User: The target is a diiron oxygenase from Pseudomonadota.

Target sequence: MNAALDRIAKHGRSYEDPIAAIDWQAAEAERPWLPKGLLLGPDFQSAMPDDQFIALSRAEYTRLCAAGLWLEGLLINRVTESGLLGLETEEARVMLQEIREETGHSLMFLEMIDRAGHDDRPRLAGTHLLTAIAKRLRIETAEFWAMVFIGETVTDTFAMKALKLSKPADDTICPVAEQVLNLHHREEARHIAAARQFLASRVLGMSRHRRWIFARTLYWLLNLFLEATMYPSSDSLQRAGVLDADNLVLRLRRDPWRQEVAAACAAPAVSLLTREGLISMTQLARRGA

Starting minibinder: MDFLFIFFEYISNFKDPDDLREFLQEEIEDAEEFIRDSGGDDPEFQEEMREILRVFEDALRRV

Model: All structures and changes in binding described here are predictions, not measurements.

User: What does E26->S + M49->Y do to the binder?

Model: It is predicted to weaken binding. In helix 3, Y49 gains a hydrogen bond to target H209 but gives up methionine's contact with target W212. Binder E27 also loses its hydrogen bond to target W220, while position 26 stays peripheral. The starting design remains the template.

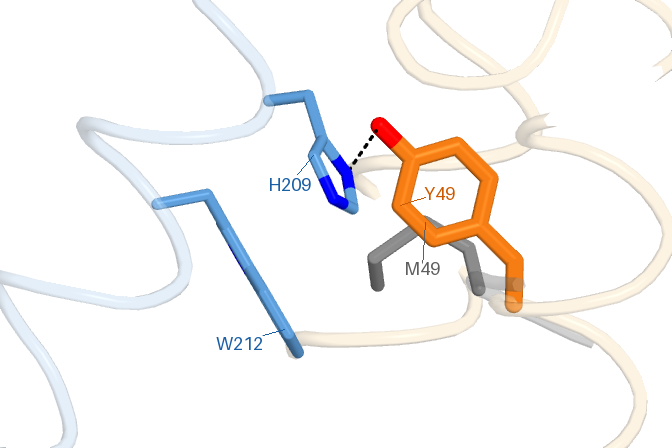
M49->Y beside H209 and W212, with the old side chain gray, the new one orange and target residues blue. Throughout, dashed lines are the polar contacts of just the one model drawn; the discussion ignores those that don't recur across predictions.

User: And F3->L + F56->Y?

Model: The modelled interface deteriorates sharply. In helix 1, the smaller L3 keeps target I213 and W220 but no longer reaches R216. In helix 3, Y56 only grazes target W220, where phenylalanine rested. Either loss could contribute, and neither mutation is kept.

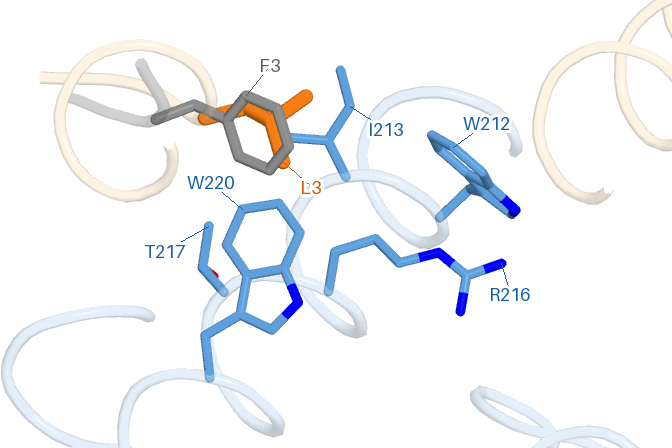
F3->L with target W212, I213, R216, T217 and W220.

User: What about S38->T + E48->L?

Model: Predicted binding is essentially unchanged, so the template stays. T38 picks up contact with target H209, to no evident benefit, and L48 hardly reaches target I213, just like the glutamate.

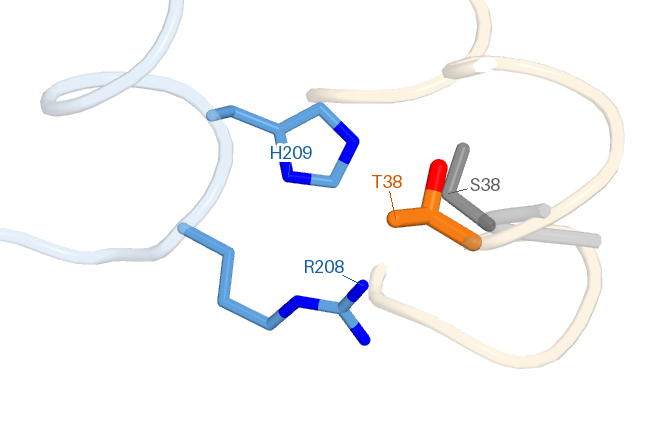
S38->T near target R208 and H209.

User: How does A31->R + E48->L fare?

Model: It is strongly disfavored by the calculation, which finds no reliable placement for the binder. A31, in helix 2, sits against target W212, where a long, charged arginine probably cannot fit. E48->L was tolerated in the previous mutant, so suspicion falls on R31.

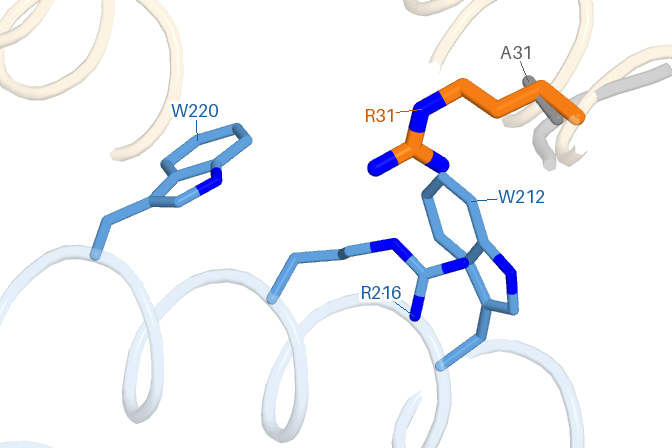
A31->R, overlaid on the template's pose, with target W212, R216 and W220.

User: What happens with D2->F + F34->V?

Model: Binding is predicted to weaken. F2, in the opening loop, gains contacts with target I133, L137, E143 and T217, but neighboring helix 1 residues lose some of theirs. V34 retains only target W212, whereas the larger ring also covered R208 and H209. The added packing apparently fails to repay these losses.

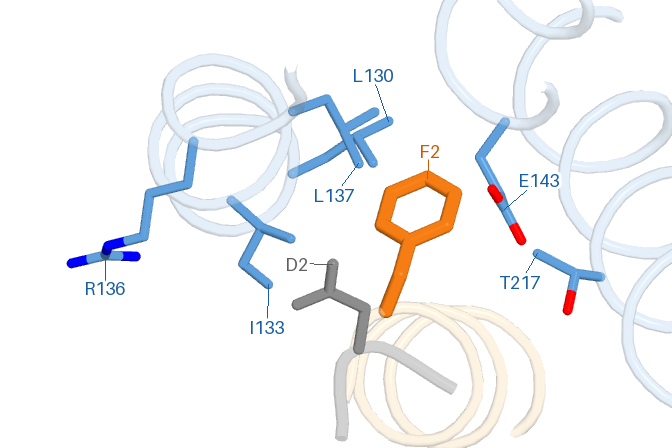
D2->F among target L130, I133, R136, L137, E143 and T217.

User: And F5->N + I52->F?

Model: The calculation disfavors this mutant. Binder F5 lies against target A132, I133 and R136, while the small, polar asparagine makes no lasting contact. F52 meets target I213 as isoleucine did, so its extra bulk finds no new partner.

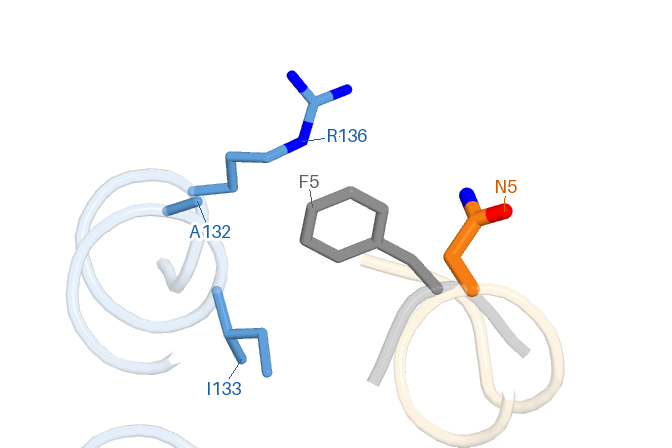
F5->N with target A132, I133 and R136.

User: What of E26->I + E27->F?

Model: The modelled interface deteriorates severely, leaving no dependable binding arrangement. E26 is marginal, but E27 forms salt bridges with target R216 and R287 and a hydrogen bond to W220. Removing both helix 2 charges beside these arginines is a plausible cause.

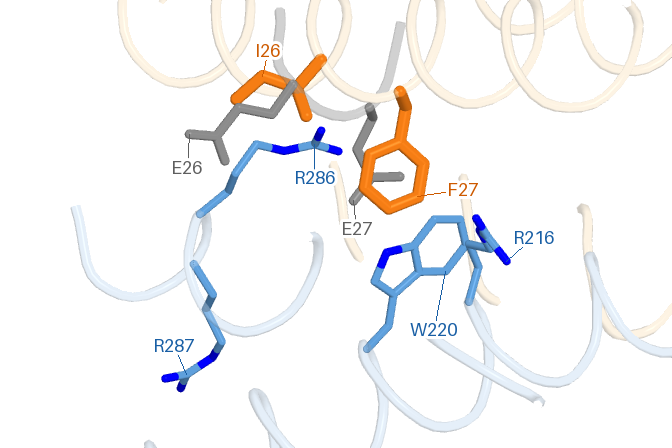
E26->I + E27->F with target R216, W220, R286 and R287.

User: How about F7->L + M49->I?

Model: This pair is predicted to weaken binding, which the contacts do not readily explain. L7 still meets target W220, and I49 keeps target H209 and W212 while adding I213. Binder F3 loses target R216, but other contacts appear. The template is still the starting design.

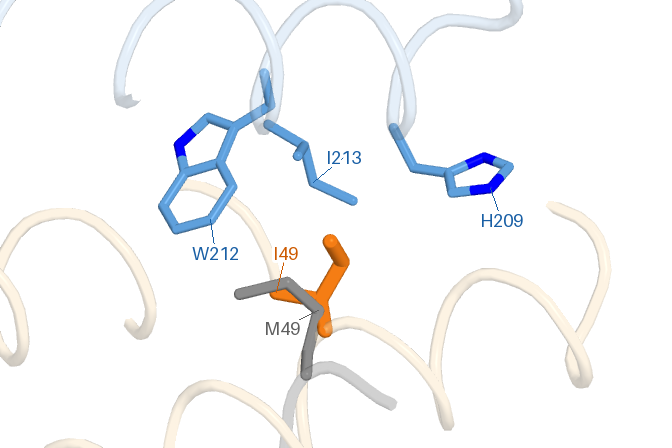
M49->I beside target H209, W212 and I213.

User: What does F3->S + F45->G do?

Model: The modelled interface improves, and this mutant becomes the template. S3 gives up target R216 and W220, keeps I213, and hydrogen-bonds to T217. Binder D2 and I6 gain contacts with target L137 and T217, respectively, perhaps because helix 1 settles differently. G45 largely lets go of target H209. Neither mutation can be credited alone.

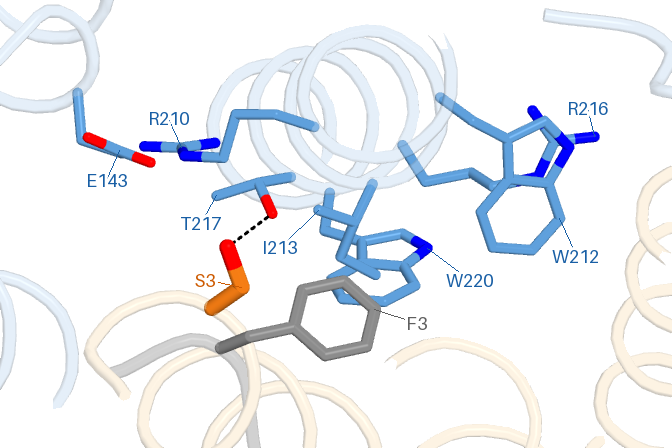
F3->S with target residues including I213, R216, T217 and W220.

User: And F5->V + E26->D?

Model: It is disfavored relative to the new template. V5 holds only target R136, losing A132 and I133. D26 gains a salt bridge to target R286, but its neighbor E27 loses its bonds to target R287 and W220, so the new pairing may be a poor trade.

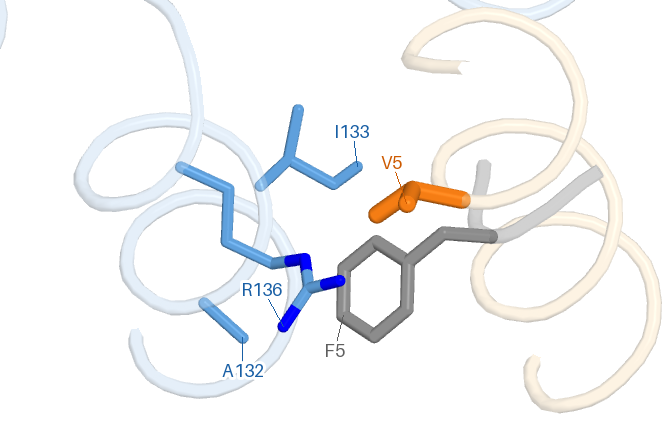
F5->V beside target A132, I133 and R136.

User: What about N13->H + D37->H?

Model: The calculation shows no real preference, and the template stands. H13 keeps target L224 but drops asparagine's contact with target L129 and hydrogen bond to E227, suggesting that these count for little. Position 37 remains at the fringe of target R208.

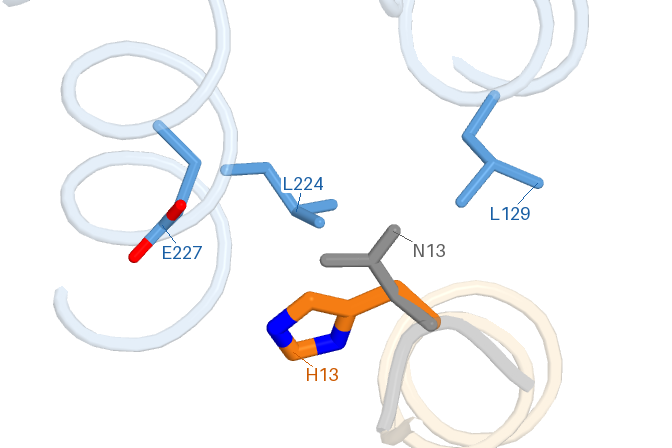
N13->H with target L129, L224 and E227.

User: How does F5->L + F56->Y compare?

Model: Predicted binding weakens. L5 only brushes target I133 and R136, and Y56 loosens its hold on target W212 and W220. Binder Y10 also loses its hydrogen bond to target N223. Both mutants carrying Y56 fare poorly, hinting that a hydroxyl is unwelcome there, though neither isolates it.

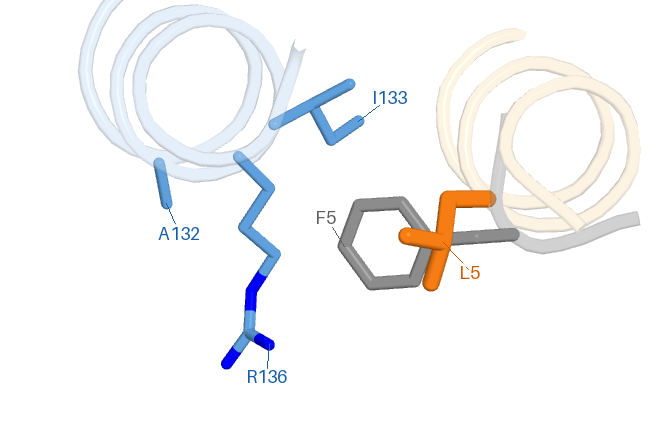
F5->L near target A132, I133 and R136.

User: And F5->H + E26->I?

Model: This mutant is predicted to strengthen binding and becomes the template. H5 loses target A132 and I133, but its polar ring both lies against R136 and hydrogen-bonds to it. I26 rests against target R286 and R287, whose long side chains offer nonpolar surface. Nearby, binder D30 and E33 gain contacts with target Q283, although two salt bridges disappear. The tolerance of I26 suggests that E27->F drove the earlier collapse.

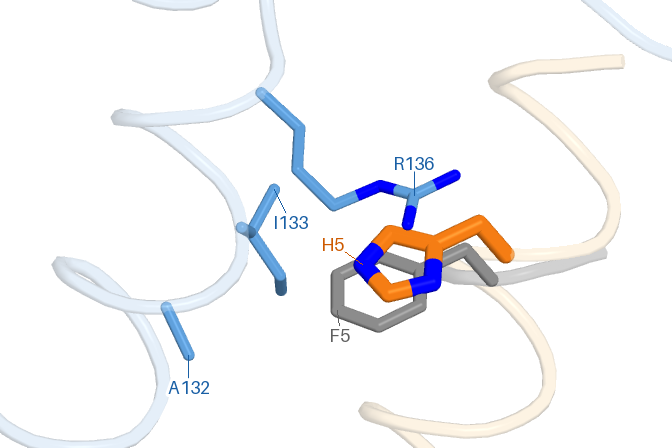
F5->H with target A132, I133 and R136.

User: What happens with S3->F + E9->I?

Model: The calculation favors it, and both mutations join the template. The restored F3 trades serine's hydrogen bonds for packing across target W212, I213, R216 and W220. I9 touches target L129 and I133 as glutamate did, but probably suits these hydrophobic partners better. Binder D2 no longer sits close to the like charge of target E143, while binder H5 loses its hydrogen bond. Serine may therefore never have been the source of the earlier gain.

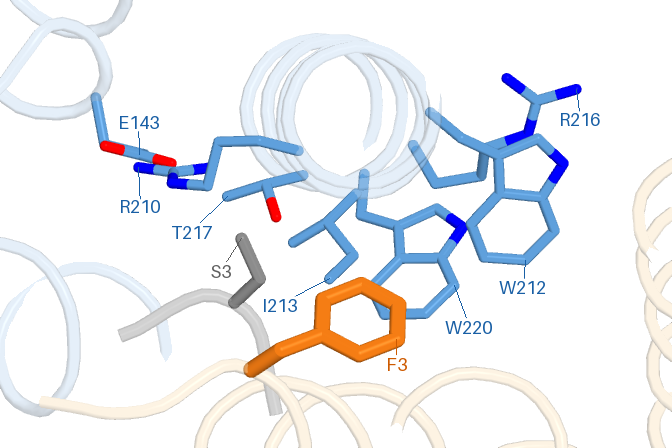
S3->F with target residues including W212, I213, R216 and W220.

User: What of M1->S + D37->E?

Model: Predicted binding holds level, so neither is adopted. S1 gives up methionine's contacts with target I133 and R136, which seem dispensable. E37, though longer than aspartate, still scarcely reaches target R208.

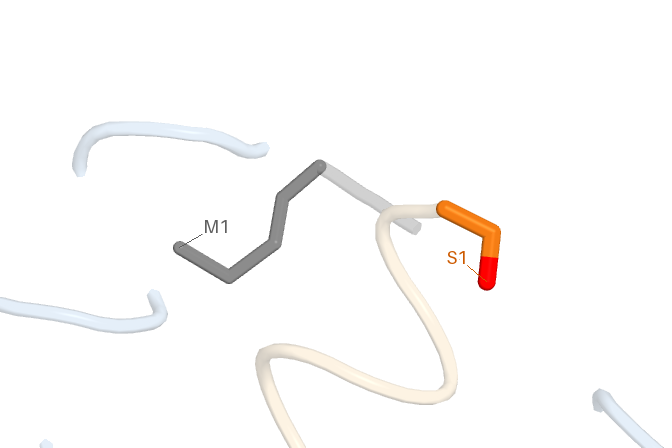
M1->S, with the template binder overlaid on the mutant's pose and no target residue near enough to draw.

User: And L4->F + N13->S?

Model: The modelled interface is about as good as before, and the template is retained. Position 4 has no stable target contact with either side chain. The shorter S13 mostly withdraws from target L129 and L224, and binder F3 loses target W212 and R216, without apparent cost.

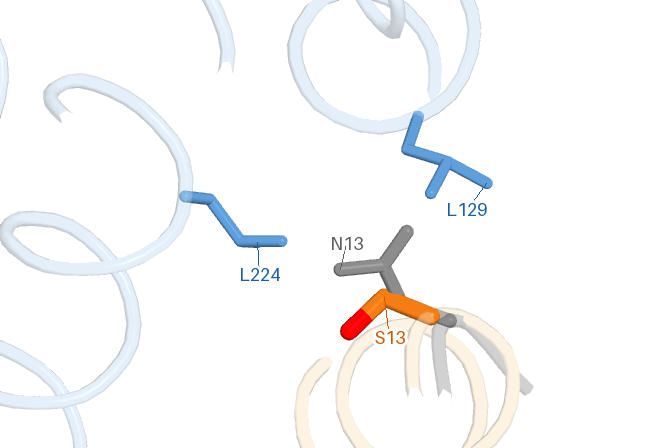
N13->S beside target L129 and L224.

User: Which design is best overall?

Model: The template carrying F5->H + E9->I + E26->I + F45->G, with position 3 back to phenylalanine. The calculation favors it far above the start and models its interface with confidence.

Final sequence: MDFLHIFFIYISNFKDPDDLREFLQIEIEDAEEFIRDSGGDDPEGQEEMREILRVFEDALRRV

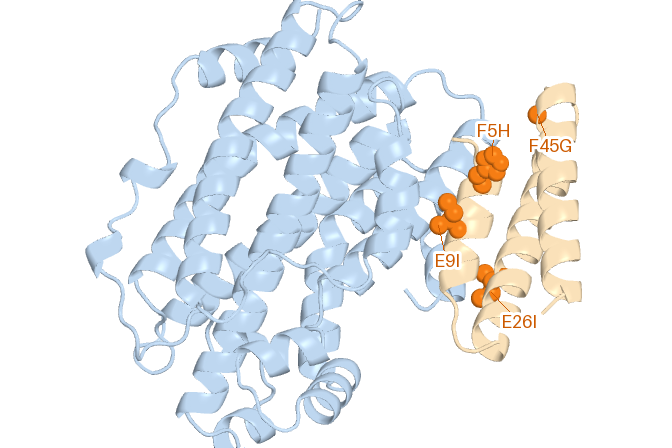
The final complex, with the target pale blue, the binder pale orange and side chains that differ from the start as orange spheres.

User: What does this target want from a binder?

Model: The predictions favor hydrophobic coverage of the target helix bearing H209, W212, I213 and W220. Binder F3, F7, Y10 and F23 surround target W220 with aromatic rings, and Y10 also hydrogen-bonds to target N223. Binder F34, M49, I52 and a small A31 cover the rest.

Beside that core, they favor nonpolar side chains at binder positions 6 and 9, by target I133 and L129. Acidic residues at 27, 30 and 33 pair with the target's R216, R286 and R287 cluster, with isoleucine accepted at 26. Position 5 does best with phenylalanine or histidine, while 1, 4, 13 and 37 appear tolerant.

The predictions argue most strongly against a bulky charge at 31, phenylalanine in place of the acid at 27, and L3 together with Y56. Shrinking F34 also looks unfavorable. Because every mutant changes two positions, these preferences for individual residues remain inferences.